Student: This site on a DUF6922 domain-containing protein from Cytophagales has a phenylalanine on a helix, with charged residues nearby. Our binder is a nanobody, numbered sequentially along its chain.

The target is: MNWQKKLFWDIDVTTLDTEKHAGFIMERVLHRGDLDDWNQLKKMYGWARLKEEAIKLRNLDLKTLIFLSTILNIPKDQFRCYSQIQLNQNI

The starting binder is: EVQLVESGGGVVQPGGSLRLSCVASRISVSDHSMAWYRQTPGNQRDWLATIFYDGDTIYADSVKGRFTVSRDNAKNTVYLQMNSLRPEDTALYYCRDYRGDYWGQGTLVTVSS

The two are predicted to dock like this:
């Protein structure tokens, strides 16, 4: 696991399990990573696993959710955090 | 805004135990990955332990086997149980929410004879 230092500066990356902590890794890449980090994420997990993890993520902003919905071809309402994001926008 | 309030620090003899608490507001600790850090004067904050929102935990080598992170979702609180304390564990201890990059004020732990 060879992530850029800036991406995981606040935790020892050798303690992360790529299978068990996939959601944490994915959120960090989506929030703080660049296109190269995203491409590494796709190579590491593949589309099927990314779709499975993406809908379970709890900490997505609206831009990131729309990006994932578009690129993974998953309706926005299938994402776990979609209703929470809609509530925040109505304020 | 998110607020994290650490407590439970104090003075303890080497070999002793303390349990730190981190009470969260405006977030649910069951939906956030949370971590403990410590800091000595003139140094950066050192990562100690993480509890992921699925409940799994990981530890820095320096504390593995001595410290245990846990949480109580009903009280919206994350704990750090510290056993077999050493003088080197003397520090200001912080909890952190990874999503918002928010820190508390810290709680002081002093290990001295």
């Amino acid at each position: 696991m060879n992530w850029q230092k800036k991406l995981f500066w606040d935790i020892d990356v050798t303690t992360l399990d790529t299978e068990k902590h996939a959601g944490f890794i994915m959120e960090r890449v989506l929030h703080r990573g660049d296109l190269d980090d995203w491409n590494q994420l796709k190579k590491m997990y593949g589309w099927a696993r990314l779709k499975e993890e993406a809908i379970k993520l709890r900490n997505l902003d609206l831009k990131t959710l729309i990006f994932l919905s578009t690129i993974l071809n998953i309706p926005k309402d299938q994402f776990r955090c979609y209703s929470q994001i809609q509530l925040n926008q109505n304020i | 805004e998110v607020q994290l309030v650490e407590s439970g620090g104090g003075v303890v003899q080497p070999g002793g135990s303390l349990r730190l608490s981190c009470v969260a507001s405006r977030i649910s600790v069951s939906d956030h990955s949370m971590a403990w850090y410590r800091q000595t004067p003139g140094n950066q904050r050192d990562w100690l332990a993480t509890i992921f929102y699925d409940g799994d935990t990981i530890y820095a080598d320096s504390v593995k086997g001595r410290f245990t992170v846990s949480r109580d979702n009903a009280k919206n609180t994350v704990y750090l149980q510290m056993n077999s304390l050493r003088p080197e564990d003397t520090a200001l201890y912080y909890c952190r929410d990874y999503r918002g990059d928010y820190w508390g004020q810290g709680t002081l732990v002093t290990v001295s004879s």

How do they meet?

Tutor: That phenylalanine, target F24, touches binder S33, F52 and Y98. The binder's CDR1 loop meets target R58 and N59, CDR2 reaches K20, H21 and E27, and CDR3 and the framework share D10. Every structure and binding verdict here comes from computation, not experiment. Each mutant is compared with the template, our best design so far.

Student: If the binder carries Y53N, does its binding get stronger?

Tutor: No, it is predicted to weaken. In CDR2, Y53 hydrogen-bonds to target E27 and rests against target R58. Asparagine is polar but much shorter, so it probably cannot do both jobs. The mutant has no reliable placement on the target.

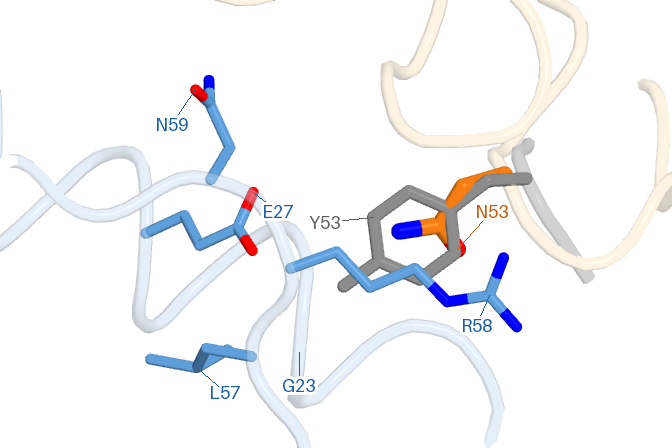
Y53N near target E27 and R58, with the old side chain gray, the new one orange and target residues blue. These views use one predicted model apiece and draw its polar contacts as dashes; a bond that most other predictions lack is treated as absent in the text.

Student: Is Y98T better, worse or the same?

Tutor: Better, by prediction, so it becomes the template. Tyrosine at this CDR3 position lies against target D10 and F24, whereas threonine only grazes them and R28. Meanwhile, binder R96 gains contact with target W9, and binder R99 a hydrogen bond to target H31. Removing the ring may let the loop settle more comfortably.

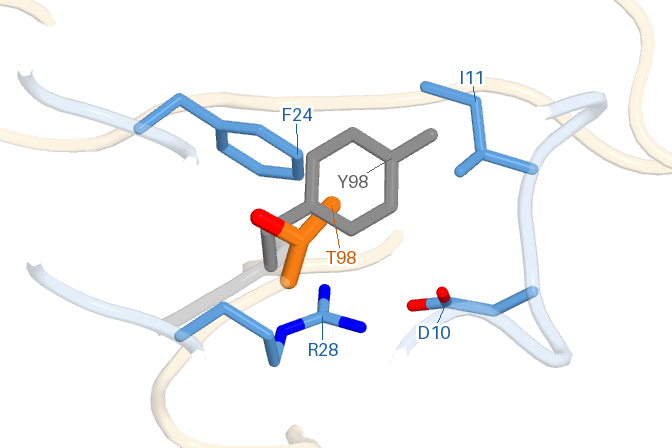
Y98T beside target D10, F24 and R28.

Student: Does Y53H+T98I make the binder stickier?

Tutor: No, far less sticky in the model, with no dependable pose. Histidine may fall short of target E27, which Y53 reaches with its hydroxyl. Isoleucine puts a larger, greasy group near target D10 and R28. Either swap could be responsible.

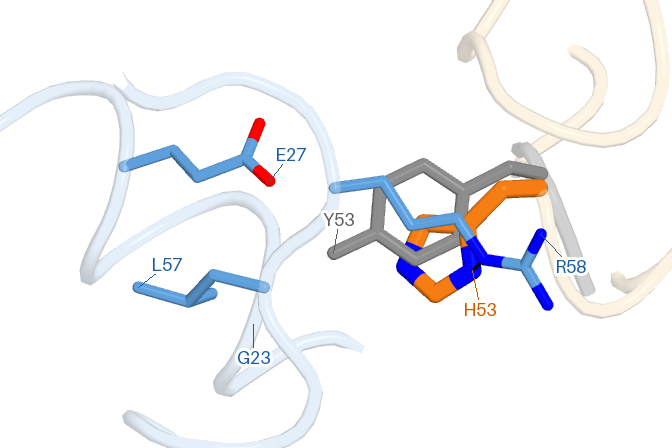
Y53H, one swap of the pair, near target E27 and R58.

Student: What verdict would you give I58Y?

Tutor: Very unfavourable: predicted binding drops sharply. Binder I58, in CDR2, nestles against target I11 and T15. With tyrosine the complex becomes uncertain, which suggests that this spot has little room for a long aromatic side chain.

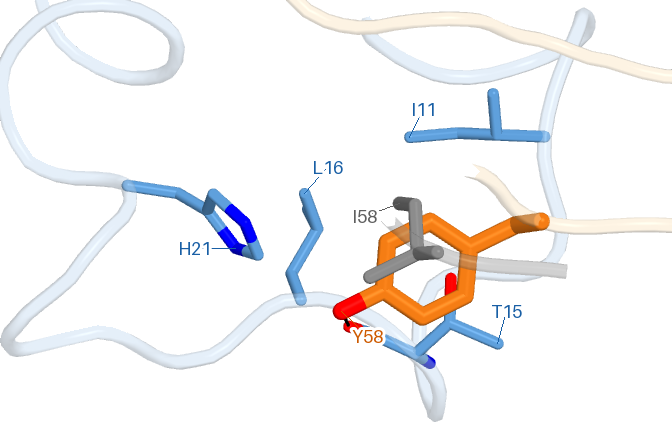
I58Y beside target I11 and T15.

Student: Would F52W+T98S leave it binding any differently?

Tutor: Yes, much more weakly, the model says, and no convincing arrangement emerges. F52 in CDR2 fits against target L16, H21 and F24, where tryptophan may be too bulky. Serine removes a methyl group from the lightly touching T98. We cannot separate their effects.

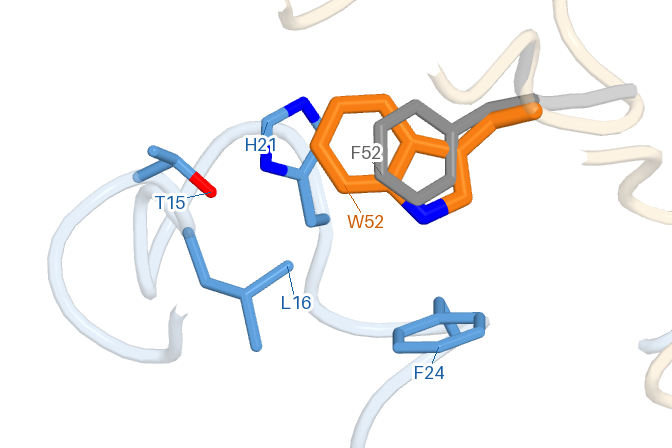
F52W, laid onto the earlier design's pose, among target L16, H21 and F24.

Student: What happens when the binder carries D31N?

Tutor: Predicted binding stays level, and the template stands. In CDR1, aspartate and asparagine both lean on target R58. Their shapes are similar, so the negative charge seems dispensable here.

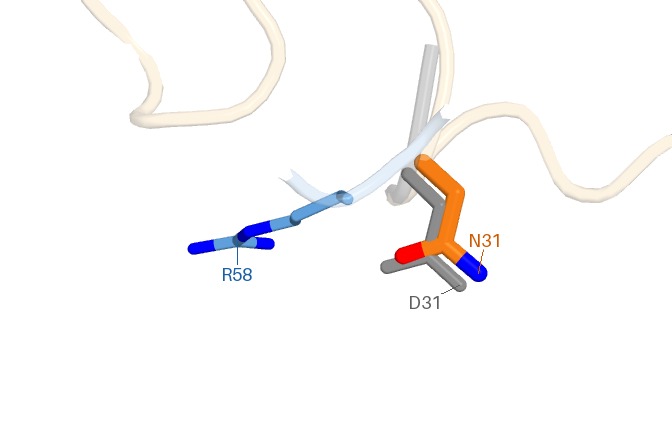
D31N against target R58.

Student: If it carries D31T, does binding get stronger?

Tutor: No, it is expected to weaken greatly. The contact with target R58 gives way to an uncertain pose. Since asparagine is tolerated, lost charge is an unlikely explanation. Threonine branches right beside the backbone, which may disturb the loop or its fit against the arginine.

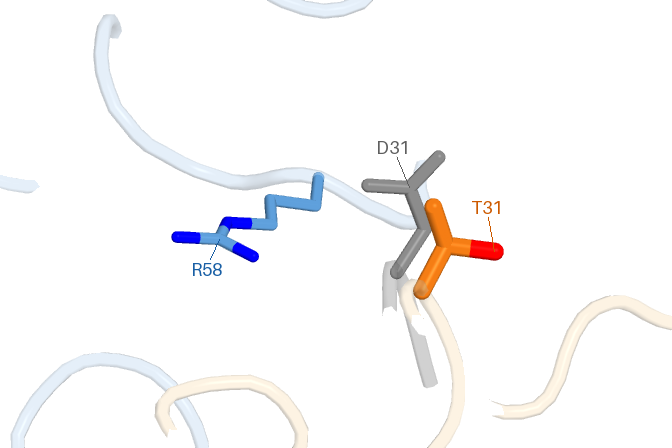
D31T beside target R58.

Student: Is D56I better, worse or the same as the template?

Tutor: Worse, as modelled. D56 in CDR2 forms a salt bridge with target K20 and a hydrogen bond with H21. An isoleucine side chain can make neither, which plausibly explains why the mutant finds no clear docking position.

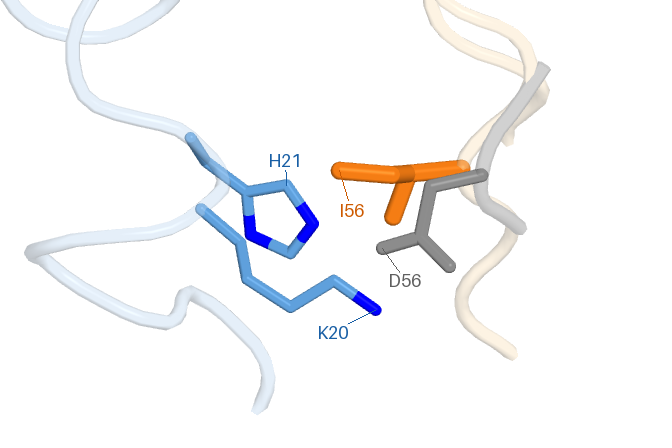
D56I, laid onto the earlier design's pose, near target K20 and H21.

Student: Does S28D make it stickier?

Tutor: No, it is predicted to be about equally sticky. Neither serine nor aspartate at this CDR1 position keeps any lasting contact with the target, so the added charge apparently has no partner. The template stays.

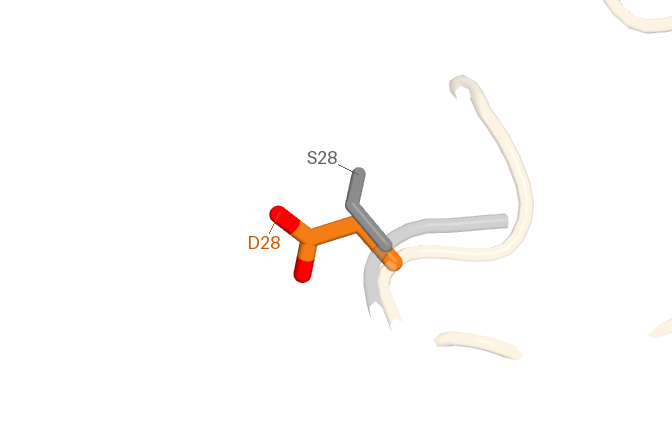
S28D, with no target residue close enough to draw.

Student: What is the verdict on R96S?

Tutor: Unfavourable: computed binding goes down. R96 in CDR3 lies against target W9 and D10 and forms a salt bridge with D10, while serine has no consistent contact. Binder Y53 and R99 also lose hydrogen bonds to target E27 and H31. Some contacts appear, including binder T98 against target F24, but evidently too little to compensate. The arginine seems worth having despite the like charges of target R28 and R32 nearby.

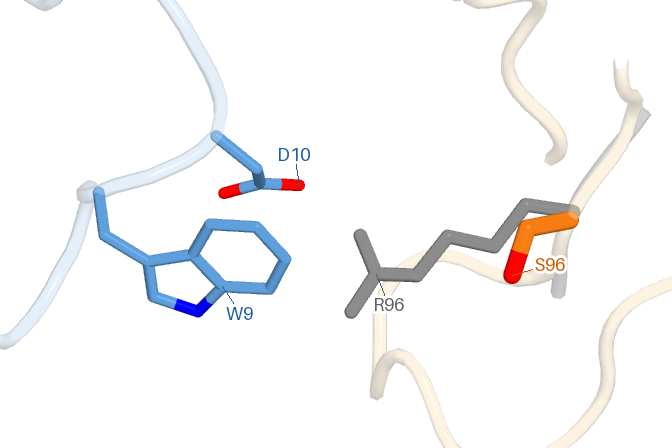
R96S near target W9 and D10.

Student: Would R99N leave it binding any differently?

Tutor: No, essentially no differently in the prediction. R99 in CDR3 touches and hydrogen-bonds to target H31 and N59. Asparagine gives up N59 but stays against H31, bonding to it through the backbone, and adds a hydrogen bond to target R28. Elsewhere, binder Y53 loses its bond to target E27. Gains and losses seem to cancel, so we keep the template.

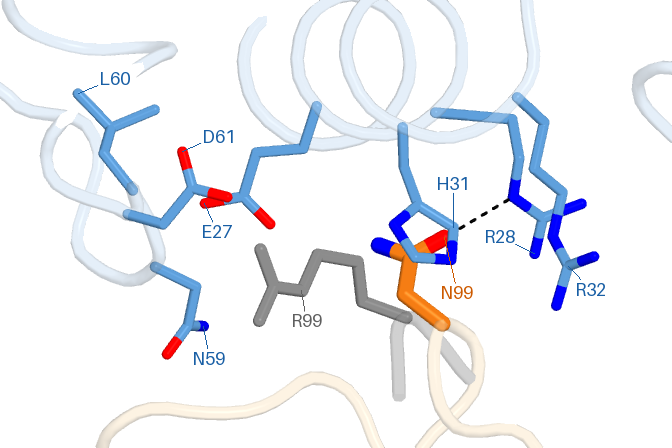
R99N among target R28, H31 and N59.

Student: What happens with D54E+R99W?

Tutor: Predicted binding improves greatly, and both swaps enter the template. Position 54 in CDR2 merely brushes the target, at K20 before and G23 after. W99 gives up arginine's hydrogen bonds but still lies against target H31 and N59. Backbone hydrogen bonds also appear between binder D31 and target N59, and between binder Y53 and target R58. A broad, neutral ring may suit this arginine-rich neighbourhood, but neither swap is tested alone, so the credit belongs to the pair.

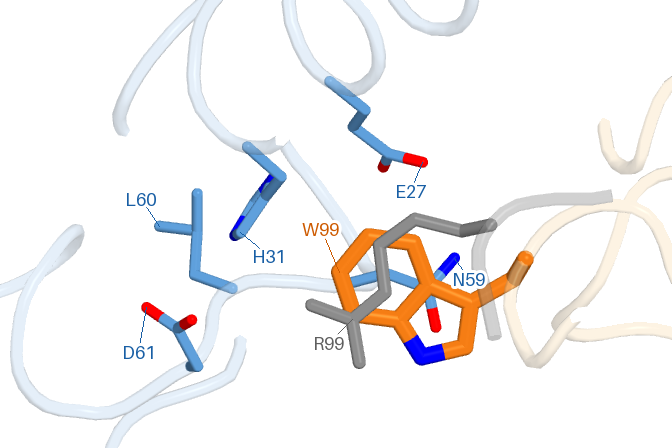
R99W, one swap of the pair, beside target H31 and N59.

Student: If the binder carries R96I, does binding get stronger?

Tutor: No, the model has it weakening severely, with no trustworthy pose. Arginine covers target W9 and D10 and pairs with the aspartate's charge. Isoleucine offers only hydrocarbon, probably a poor neighbour for that carboxylate.

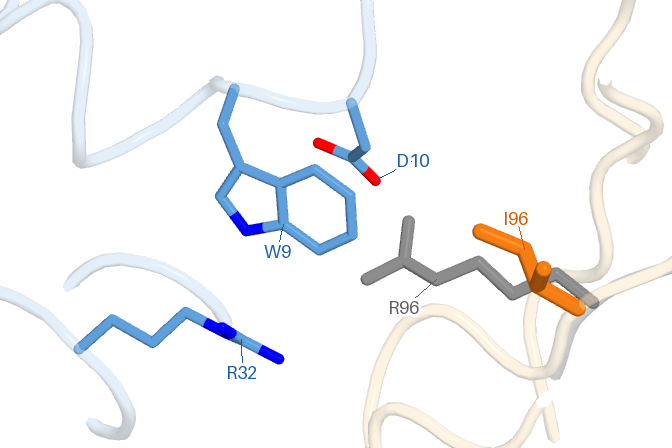
R96I near target W9, D10 and R32.

Student: Is I58V better, worse or the same?

Tutor: Better, according to the prediction, and it joins the template. Valine, one carbon smaller, keeps target T15 but lets go of I11. Binder T50 and F52 now reach I11, and binder D56 settles against target H21. Trimming seems to let CDR2 sit closer, consistent with the poor result for bulky tyrosine here.

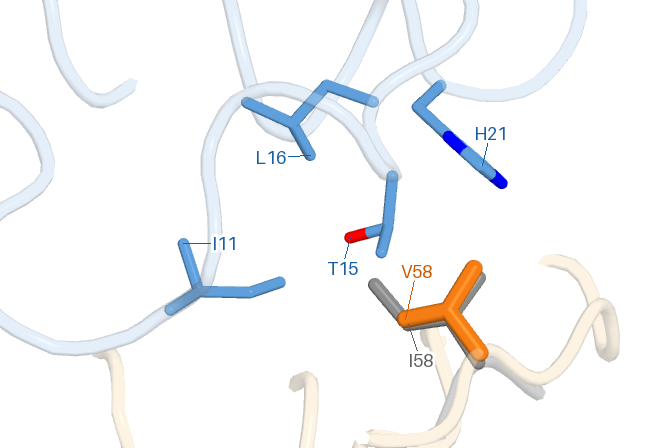
I58V near target I11 and T15.

Student: Does R96Q make it stickier?

Tutor: No, it is computed to be far less sticky. Glutamine only skims target W9 and D10, and the salt bridge is gone. New contacts, such as binder D101 against target W9, do not rescue it. Serine, isoleucine and glutamine all fare worse than arginine, suggesting that its reach and positive charge matter.

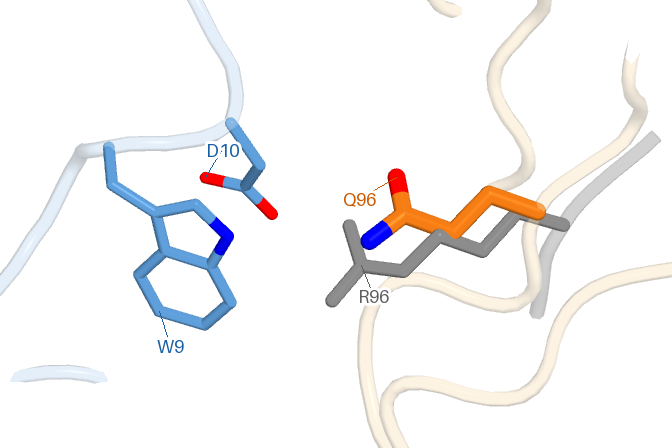
R96Q beside target W9 and D10.

Student: What verdict would you give F52G?

Tutor: Strongly unfavourable: expected binding falls a long way. In this template, F52 touches target I11, L16, H21 and F24. Glycine has no side chain, so it probably leaves a hole in this largely hydrophobic patch and may loosen the loop. The model cannot settle on a complex.

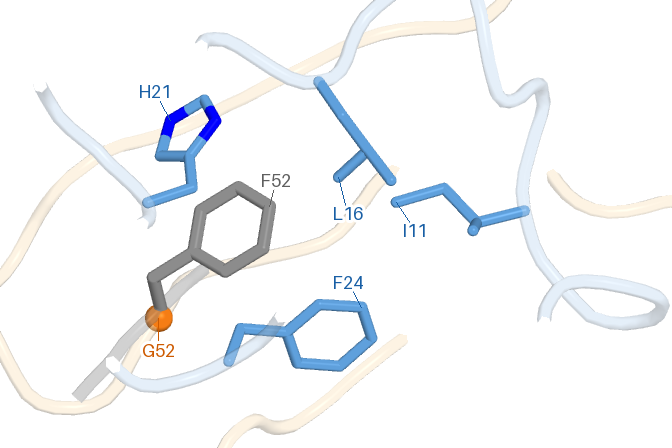
F52G, laid onto the earlier design's pose, facing target I11, L16, H21 and F24.

Student: Which design comes out best overall?

Tutor: The one carrying D54E+I58V+Y98T+R99W. It is predicted to bind far better than the start, and its interface is modelled with confidence.

Its sequence is: EVQLVESGGGVVQPGGSLRLSCVASRISVSDHSMAWYRQTPGNQRDWLATIFYEGDTVYADSVKGRFTVSRDNAKNTVYLQMNSLRPEDTALYYCRDTWGDYWGQGTLVTVSS

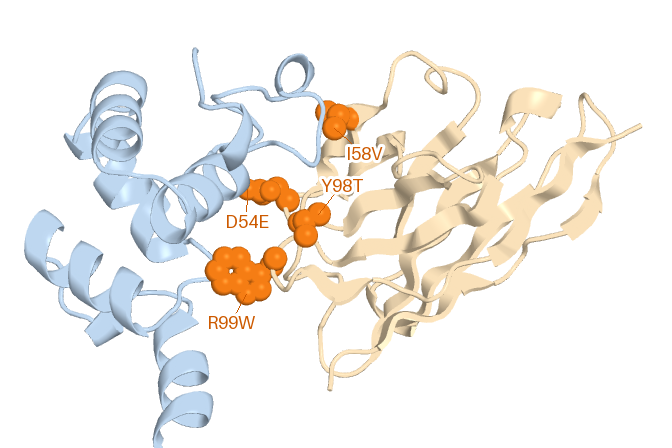
The final complex, with the target pale blue, the binder pale orange and side chains that differ from the start as orange spheres.

Student: So what does this target want from a binder?

Tutor: The predictions favor phenylalanine at binder position 52 against the patch around target F24, tyrosine at 53 spanning target E27 and R58, and arginine at 96 paired with target D10. They prefer aspartate to isoleucine at 56, near target H21, and accept aspartate or asparagine at 31, against target R58. Framework Y37 and W47 meet the stretch from target D10 to T15, though neither is varied.

Smaller side chains are favored at two binder positions: valine at 58 and threonine at 98. Tryptophan at 99, against target H31 and N59, is favored in combination with glutamate at 54. The predictions argue against bulk at 58, threonine at 31, and stripping away the ring at 52, the tyrosine's reach at 53 or the positive charge at 96.